Modelled affinity changes in an antibody Fv against the S4 domain-containing protein YaaA

The antibody covered a mixed surface of YaaA, a bacterial S4 domain-containing protein. Strand and loop residues met there, and basic, acidic, aromatic and small side chains lay close together. All structures and all gains or losses in binding reported here are computed estimates, not measurements.

Target sequence: MKVRVTRKQSDTPIPVAIHTEFIKLQDFLKFCDAVSSGGMAKNFIQNGEIAVNGETETRRGRKLYPGDVVSFGPNRWQVTAHEA
Starting antibody, heavy and light variable domains: VH: EVQLVESGGSVVQPGRALRLSCAASGITVSKFAMYWVRQAPGKGLEWLGYIYGPEGYAYYADSVKGRFTISRDNSKNTLYLQMNSLRIEDTAVYYCAKSGGGGSGVGGNMDVWGQGTTVTVSS VL: QSVLTQPRSVSGSPGQSVTISCTGTSSEIGEDNDVSWYQQHPGKAPKFMIYDDSNRASGVPDRFSGSKSGNTASLIISGLQAEDEADYYCSSYPSSTTMVFGGGTQLTVL

Predicted starting complex, target first:
Amino acid sequence: MKVRVTRKQSDTPIPVAIHTEFIKLQDFLKFCDAVSSGGMAKNFIQNGEIAVNGETETRRGRKLYPGDVVSFGPNRWQVTAHEA
Amino acid sequence: EVQLVESGGSVVQPGRALRLSCAASGITVSKFAMYWVRQAPGKGLEWLGYIYGPEGYAYYADSVKGRFTISRDNSKNTLYLQMNSLRIEDTAVYYCAKSGGGGSGVGGNMDVWGQGTTVTVSS
Amino acid sequence: QSVLTQPRSVSGSPGQSVTISCTGTSSEIGEDNDVSWYQQHPGKAPKFMIYDDSNRASGVPDRFSGSKSGNTASLIISGLQAEDEADYYCSSYPSSTTMVFGGGTQLTVL
Repeated sequence: MKVRVTRKQSDTPIPVAIHTEFIKLQDFLKFCDAVSSGGMAKNFIQNGEIAVNGETETRRGRKLYPGDVVSFGPNRWQVTAHEA
Repeated sequence: EVQLVESGGSVVQPGRALRLSCAASGITVSKFAMYWVRQAPGKGLEWLGYIYGPEGYAYYADSVKGRFTISRDNSKNTLYLQMNSLRIEDTAVYYCAKSGGGGSGVGGNMDVWGQGTTVTVSS
Repeated sequence: QSVLTQPRSVSGSPGQSVTISCTGTSSEIGEDNDVSWYQQHPGKAPKFMIYDDSNRASGVPDRFSGSKSGNTASLIISGLQAEDEADYYCSSYPSSTTMVFGGGTQLTVL
């Protein structure tokens, strides 16, 4: 039994709502459980393993706003505003 | 044109409470991070906190946490600072300010400020 | 939460250049954290001048520029004019929820 067409869901980033105007990339990776510690976040970011909006980001303090997309390996998350 | 107008500053005794208002025009306050900043006479700027988001989450500097509350009334397009248990060191000009908002790079910065309202705490 | 370190005062003559420094820890500034600058004339509210270390806010003259190296940000004012006499504050976000200002620098134009 084979599935021949991948669903659009595989390309849709996981929405992650924030309660602040922005979140720093290192805090975001911990917030969404992509890493377990700030030390892991620092290493992955500074080693160029994280992309924001398709571009490699090496600054731990990169501000992420609603609409920004973070990529790490096969995973993608989209920052969203908290909905009412 | 975006304008912010603070009001409610007065002379009060220590231990009293005071509520400051910031009336906004030209923007919808619920769409931006809105800040309170104070400046004691002859001193520098001190960030006090901000309020953001549809739910109105507020964040505070440690120096005022537990004594000050930031709130807003969206129907009046007005930001508030409730100050309780006032101390002599709370004497300052109080400013409200608007985040640049919306755009990467200018968000988290205070691009429009009110002219301030003066609070004097003295016995 | 500590205050970012700025010189208390600087001075210069009309037409000269001055530099105002702003120093913090690696968590307050550093290569990863953006610094902004505000100008305040006596009796007036602060004015937004520089963001993201080096970008001028709308309407700010080209003679104002910003830079950052290590844990020190700099505001450079070239072609100094009398109206530049003011207090200058840097700011950053040490965390996603906490902002900090520098102590302020009084610029005197001699």

Residues are numbered sequentially along each chain. In the starting model, the heavy chain gathered around target Glu21 and His19. Heavy Ala33 and Tyr52 packed against Glu21, Ser99 hydrogen-bonded to it, and Tyr57 and Tyr59 lay on His19. The light chain faced the basic side of the site: light Asp32 formed a salt bridge with target Arg60, light Asp34 formed one with target Arg59, and light Tyr93 packed on target Phe22 and Lys24. Each candidate below is compared with the parent, meaning the best design at that point.

1. Candidate 1 combined the heavy-chain edits Y35R (CDR-H1), Y52N (CDR-H2) and G103N (CDR-H3), and was predicted to bind more tightly than the starting design. Tyr35 had made only slight contact with target Glu21, whereas Arg35 formed a salt bridge with it. Asn52 gave up the packing of Tyr52 on target Thr20 and Glu21, but its side chain hydrogen-bonded to the backbone of target His19. Asn103 sat lightly against target Asp68. Pairing a basic side chain with acidic Glu21 probably helped, though the three edits were not separated. All three were carried forward in the new parent.

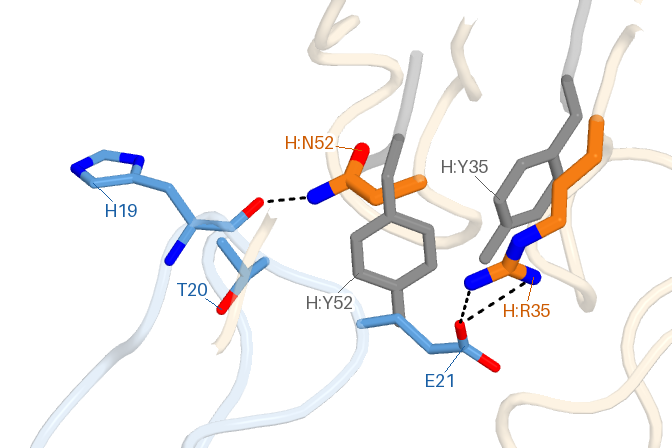
Close-up of heavy Y35R and Y52N, with the old side chains in gray, the new ones in orange, and target residues His19, Thr20 and Glu21 in blue. These views use one predicted model apiece and draw its polar contacts as dashes; some don't hold up in repeat predictions, and the text doesn't count them.

2. Candidate 2 paired heavy G108A (CDR-H3) with light Y93N (CDR-L3), and was predicted to bind much more tightly than the parent. Ala108 packed on target Phe22 and Lys63 while its backbone kept a hydrogen bond to target Tyr65; the backbone bond to target Glu21 was lost. Asn93 held the same contacts as Tyr93, packing on Phe22 and Lys63 and bonding through its backbone to target Lys24. Nearby, light Ser96 came to pack on target Thr20 and Phe22. The small methyl group of Ala108 may have added useful nonpolar contact, but the pair was tested only together. Both edits joined the parent.

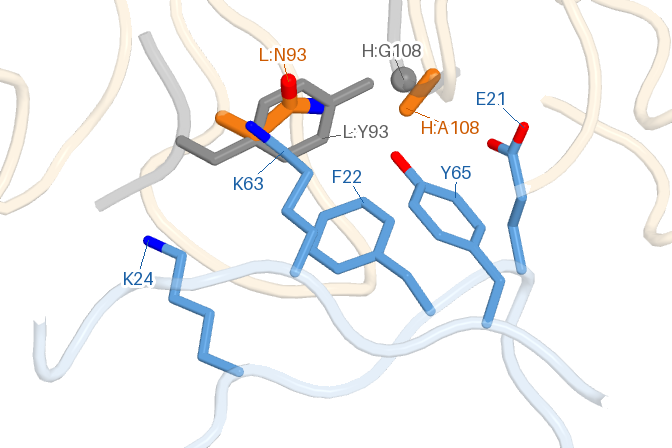
Close-up of heavy G108A and light Y93N, with target residues Glu21, Phe22, Lys24, Lys63 and Tyr65.

3. Candidate 3 carried heavy S99D and G102A, both in CDR-H3, and was predicted to bind much more weakly. In the parent, Ser99 hydrogen-bonded to target Glu21, and Gly102 lay at the edge of target Tyr65. The model did not settle on a dependable placement for the variant, so its new contacts are unknown. An acid at position 99 would bring a second negative charge near Glu21, a plausible reason for the loss, although G102A could also have contributed. The parent was kept.

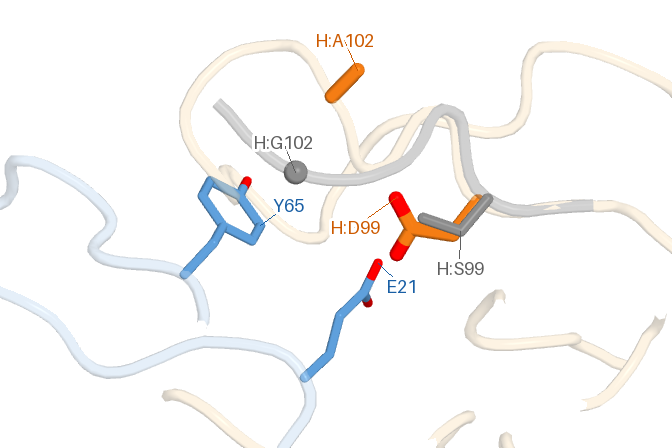
Close-up of heavy S99D and G102A, laid onto the earlier design's pose, with target residues Glu21 and Tyr65.

4. Candidate 4 made a single edit, heavy N52Q in CDR-H2, and was predicted to bind more weakly. Asn52 had hydrogen-bonded to the backbone of target His19; Gln52 packed on target Glu21 instead. Heavy Tyr57 gained packing on His19, but heavy Pro54 lost its backbone-to-backbone hydrogen bond with target Ala84, and heavy Glu55 lost its own with target His82. Since both side chains are amides, the extra length of Gln was the likely problem. Asn52 stayed.

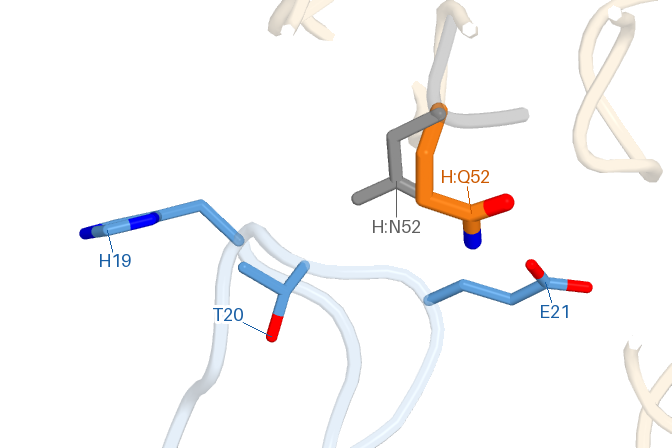
Close-up of heavy N52Q, with target residues His19, Thr20 and Glu21.

5. Candidate 5 changed only light Asp34, in CDR-L1, through the edit D34N, and was predicted to bind more weakly. Asp34 made light contact with target Arg59 and Lys63 in the parent model, and Asn34 formed a hydrogen bond to Arg59. The gain of a bond did not compensate, perhaps because the edit removed a negative charge facing two basic residues. Asp34 was retained.

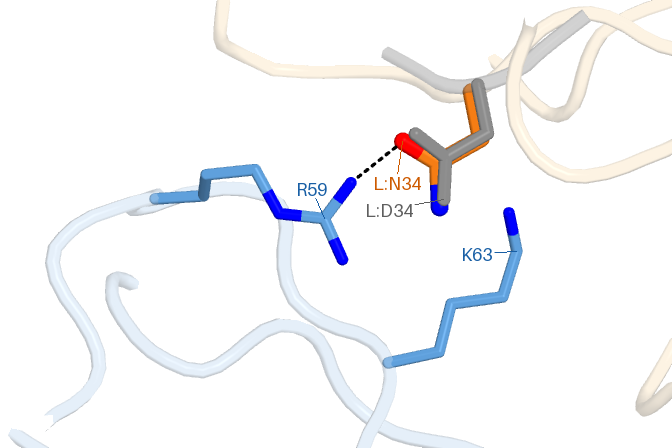
Close-up of light D34N, with target residues Arg59 and Lys63.

6. Candidate 6 joined heavy E55Q (CDR-H2) to light D32W (CDR-L1), and was predicted to bind much more weakly. Glu55 had hydrogen-bonded to target His19 and packed on His19 and His82, while Asp32 had held a salt bridge with target Arg60 and packed on Arg59. No reliable arrangement emerged for the variant. Both edits removed a negative charge, and the loss of Asp32 beside two arginines is a reasonable suspect, but the shares cannot be divided. The parent was unchanged.

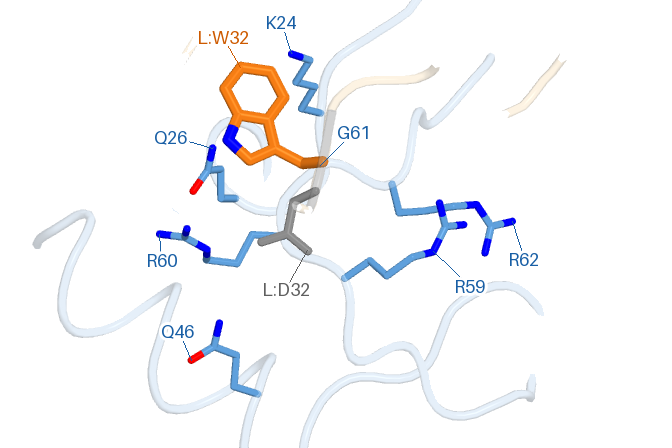
Close-up of light D32W, laid onto the earlier design's pose, with target residues Lys24, Gln26, Gln46, Arg59, Arg60, Gly61 and Arg62.

7. Candidate 7 introduced heavy P54F in CDR-H2 with G102S and G107S in CDR-H3, and was predicted to bind much more weakly. Phe54 still packed on target Ala81, as Pro54 had, but the backbone-to-backbone hydrogen bond with target Ala84 disappeared. Ser102 and Ser107 touched target Tyr65 only slightly. Heavy Asn52 gained packing on target Thr20 and a bond to its backbone, while Glu55 lost packing on His19. These modest shifts do not account for so large a predicted loss. None of the edits was kept.

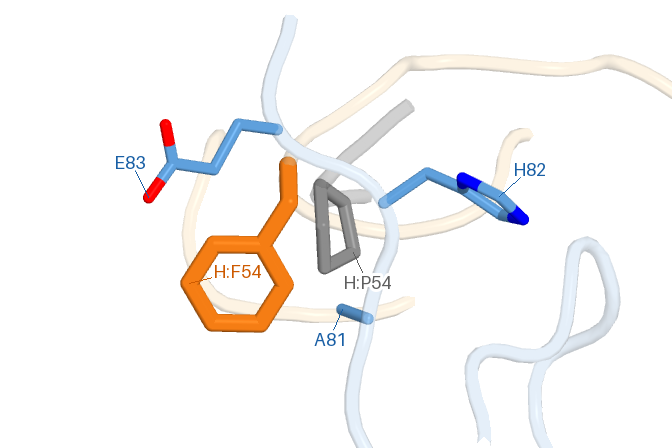
Close-up of heavy P54F, with target residues Ala81, His82 and Glu83.

8. Candidate 8 brought together heavy P54L, heavy G107I and light N93Y, the last restoring the starting residue, and was predicted to bind much more weakly. The parent had Pro54 against target Ala81, Gly107 beside target Glu21 and Tyr65, and Asn93 on target Phe22 and Lys63. The variant's placement was too uncertain to show what replaced these contacts. Added bulk at three sites may have been hard to accommodate, but no single edit can be blamed. The parent stood.

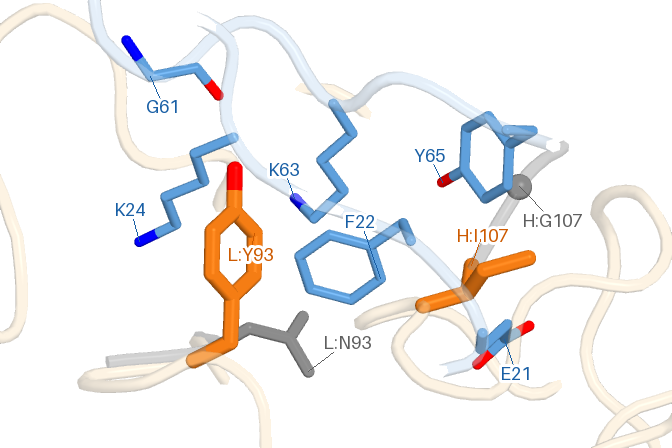
Close-up of heavy G107I and light N93Y, laid onto the earlier design's pose, with target residues Glu21, Phe22, Lys24, Gly61, Lys63 and Tyr65.

9. Candidate 9 combined heavy G102L (CDR-H3) and light S96H (CDR-L3), and was predicted to bind much more weakly. Gly102 had only grazed target Tyr65, while Ser96 had packed on target Thr20 and Phe22. The variant could not be placed with confidence. Both new side chains were much larger than the old ones, so crowding is possible, though unproven. Gly102 and Ser96 remained in the parent.

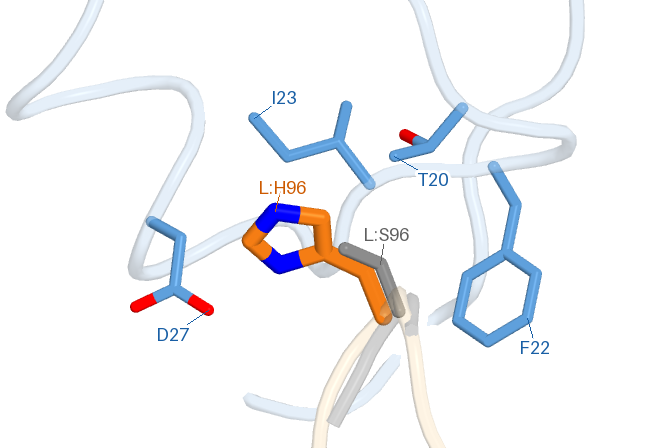
Close-up of light S96H, with target residues Thr20, Phe22, Ile23 and Asp27.

10. Candidate 10 altered heavy R35L, heavy Y59K and light D32N, and was predicted to bind much more weakly. Arg35 had paired with target Glu21 and Asp32 with target Arg60; neither Leu nor Asn could keep those salt bridges. Tyr59 had hydrogen-bonded to the backbone of target His19 and packed on target Thr20. The new contacts could not be read from an uncertain model, but losing two charge pairs at once probably mattered. All three parent residues stayed.

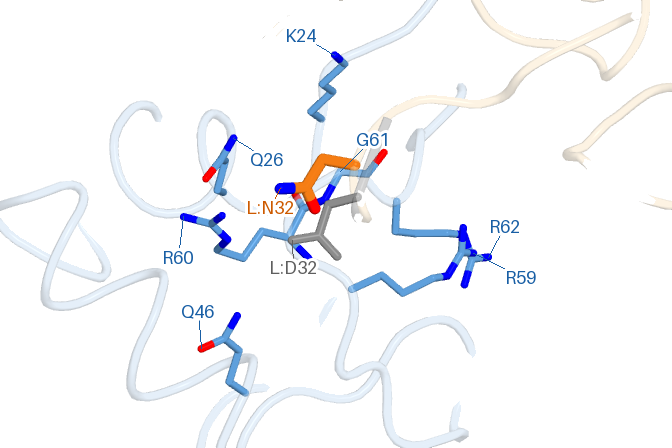
Close-up of light D32N, laid onto the earlier design's pose, with target residues Lys24, Gln26, Gln46, Arg59, Arg60, Gly61 and Arg62.

11. Candidate 11 placed heavy A33L and R35K together in CDR-H1, and was predicted to bind much more weakly. Both parent residues met target Glu21, Ala33 by packing and Arg35 by a salt bridge. Lys35 preserved the positive charge, so charge alone did not rescue the design; the bulk of Leu33 may have interfered, but the edits were not isolated and the variant's pose was unclear. Ala33 and Arg35 were retained.

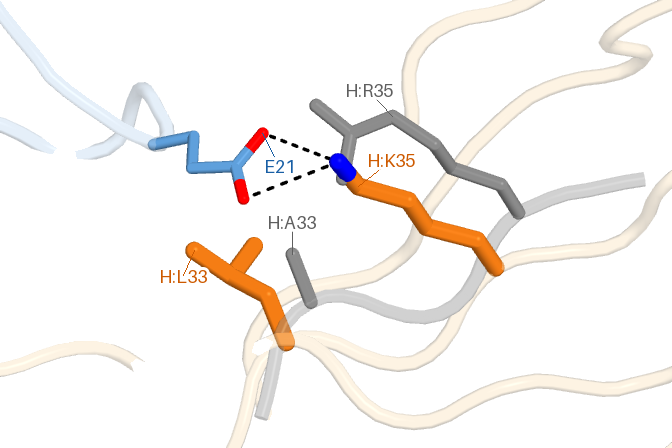
Close-up of heavy A33L and R35K, with target residue Glu21.

12. Candidate 12 contained heavy Y59Q, N103F and G107I, and was predicted to bind much more weakly. Tyr59 had bonded to the backbone of target His19, and Asn103 had hydrogen-bonded to target Asp68 and packed on it. Phe103 could not replace that side-chain hydrogen bond, which may explain part of the loss. With no trustworthy pose, the effects of the three edits remain tangled. The parent did not change.

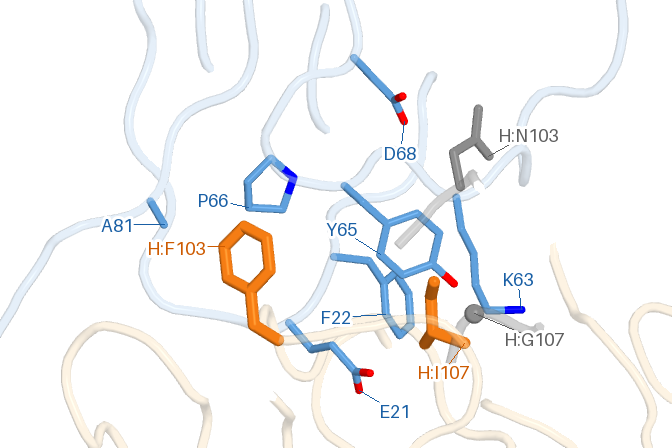
Close-up of heavy N103F and G107I, laid onto the earlier design's pose, with target residues Glu21, Phe22, Lys63, Tyr65, Pro66, Asp68 and Ala81.

13. Candidate 13 united heavy E55D, heavy G107D and light S96A, and was predicted to bind more weakly. Asp55 kept the hydrogen bond to target His19 and the packing on target His82, but lost packing on His19 and the backbone bond with His82. Asp107 packed on target Tyr65, and Ala96 held the same Thr20 and Phe22 contacts as Ser96. The contacts do not reveal which edit was costly. None was adopted.

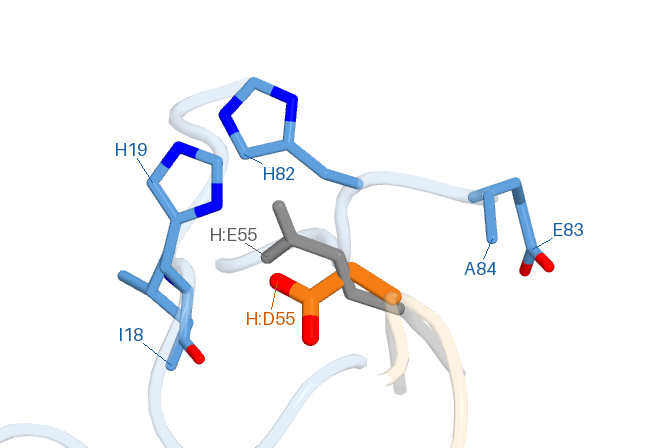
Close-up of heavy E55D, with target residues Ile18, His19, His82, Glu83 and Ala84.

14. Candidate 14 tested light T97F in CDR-L3 by itself, and was predicted to bind much more weakly. Thr97 had scarcely reached target Thr20, while Phe97 packed against it, and light Ser96 gained a hydrogen bond to the backbone of target Lys24. More contact therefore accompanied a large predicted loss, which the listed contacts do not explain. Thr97 was kept.

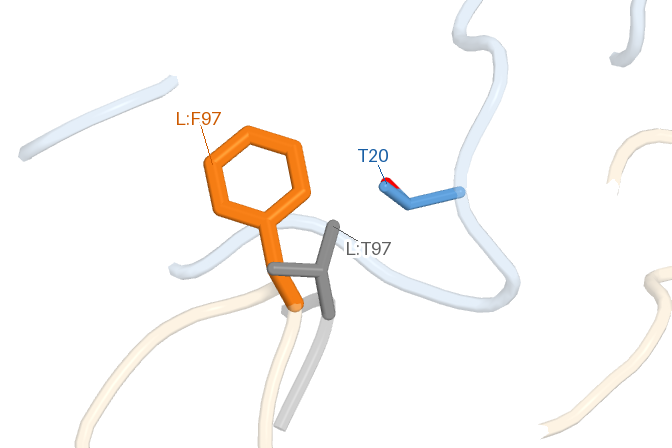
Close-up of light T97F, with target residue Thr20.

15. Candidate 15 coupled heavy N103L (CDR-H3) with light D32F (CDR-L1), and was predicted to bind much more weakly. Asn103 had hydrogen-bonded to target Asp68, and Asp32 had bridged to target Arg60. Neither hydrophobic replacement could make the same polar interaction, a likely source of the loss, though the model gave no firm pose and the two effects were not separated. The parent was again retained.

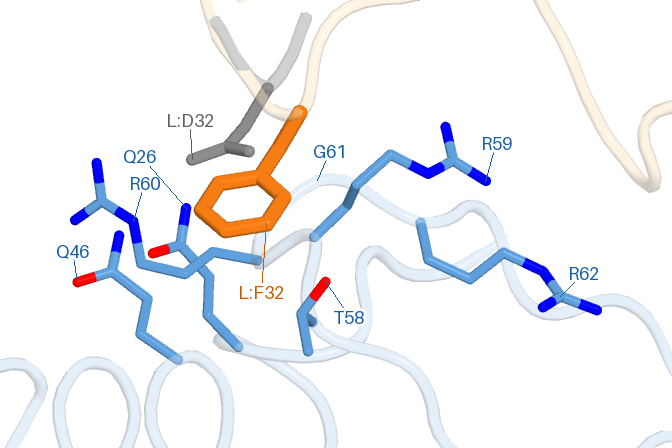
Close-up of light D32F, laid onto the earlier design's pose, with target residues Gln26, Gln46, Thr58, Arg59, Arg60, Gly61 and Arg62.

16. Candidate 16 made heavy E55D the sole edit, and was predicted to bind more tightly than the parent. Asp55 preserved the hydrogen bond to target His19 and the packing on His19 and His82, losing only the backbone bond with His82. Around it, Asn52 gained packing on target Thr20 and Tyr57 on His19. The shorter acid probably kept the useful charge while fitting better. This result also implied that the loss in candidate 13 arose from G107D, S96A or their combination with E55D. Asp55 entered the parent.

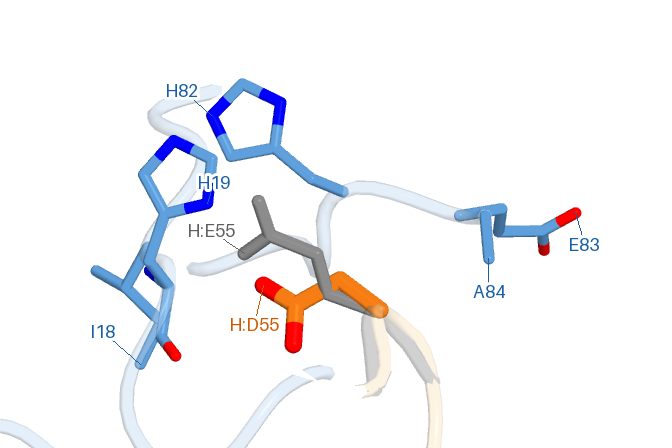
Close-up of heavy E55D, with target residues Ile18, His19, His82, Glu83 and Ala84.

17. Candidate 17 replaced one CDR-H2 aromatic through heavy Y50Q, and was predicted to bind more weakly. Tyr50 had packed on target Glu21 and hydrogen-bonded to its backbone; Gln50 kept only a hydrogen bond to Glu21. Elsewhere, Pro54 lost its bond with target Ala84, Asp55 its packing on His19, and Tyr59 its bond to the His19 backbone. The loss of the broad aromatic surface probably weakened this region. Tyr50 stayed.

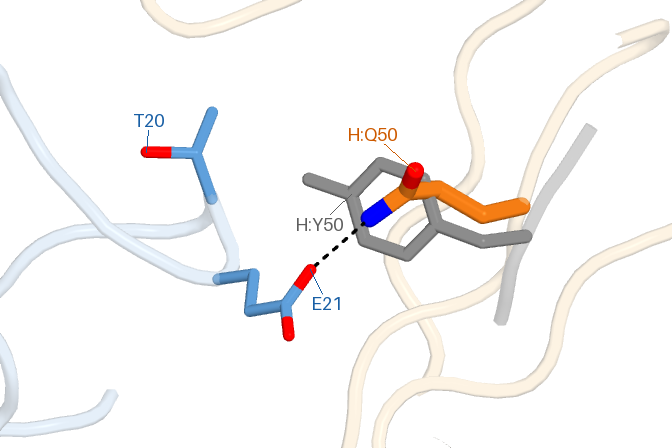
Close-up of heavy Y50Q, with target residues Thr20 and Glu21.

The best design was therefore candidate 16, predicted to bind much more tightly than the starting antibody. It carried heavy Y35R, Y52N, E55D, G103N and G108A, with light Y93N.

Final antibody, heavy and light variable domains: VH: EVQLVESGGSVVQPGRALRLSCAASGITVSKFAMRWVRQAPGKGLEWLGYINGPDGYAYYADSVKGRFTISRDNSKNTLYLQMNSLRIEDTAVYYCAKSGGGNSGVGANMDVWGQGTTVTVSS VL: QSVLTQPRSVSGSPGQSVTISCTGTSSEIGEDNDVSWYQQHPGKAPKFMIYDDSNRASGVPDRFSGSKSGNTASLIISGLQAEDEADYYCSSNPSSTTMVFGGGTQLTVL

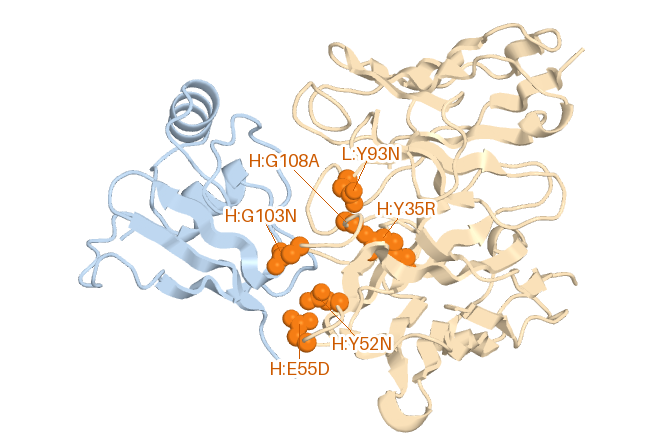
The whole final complex, with the target in pale blue, the antibody in pale orange, and side chains that differ from the start shown as orange spheres.

What this target wants from a binder

The predictions favored a heavy chain built around target Glu21 and His19. Near Glu21, the best design used small Ala33, basic Arg35, aromatic Tyr50 and polar Ser99. Only the replacement of Tyr50 was tested alone; the evidence for the others came from combined edits. Around His19, Asn52 was preferred to the longer Gln, and Asp55 to Glu, both in single-edit comparisons. Tyr59 added a bond to the His19 backbone, and both candidates that replaced it fared much worse, always with other changes.

On the light chain, the predictions favored acids facing the target's basic residues. Asp34 was supported by a direct comparison with Asn. Asp32, which paired with Arg60, was replaced by Trp, Asn and Phe in losing candidates, but never alone. At light position 93, Asn accompanied a large predicted gain and Tyr a large loss, again with other edits present.

The predictions advised against Phe at light position 97, even though it added contact. They also urged caution about enlarging heavy Gly102 or Gly107, changing heavy Pro54, or replacing heavy Asn103 with a hydrophobic residue; every such candidate was predicted to be weaker, but the individual costs remain unresolved. Overall, matched charge and well-sized side chains were favored over simply adding bulk or contacts.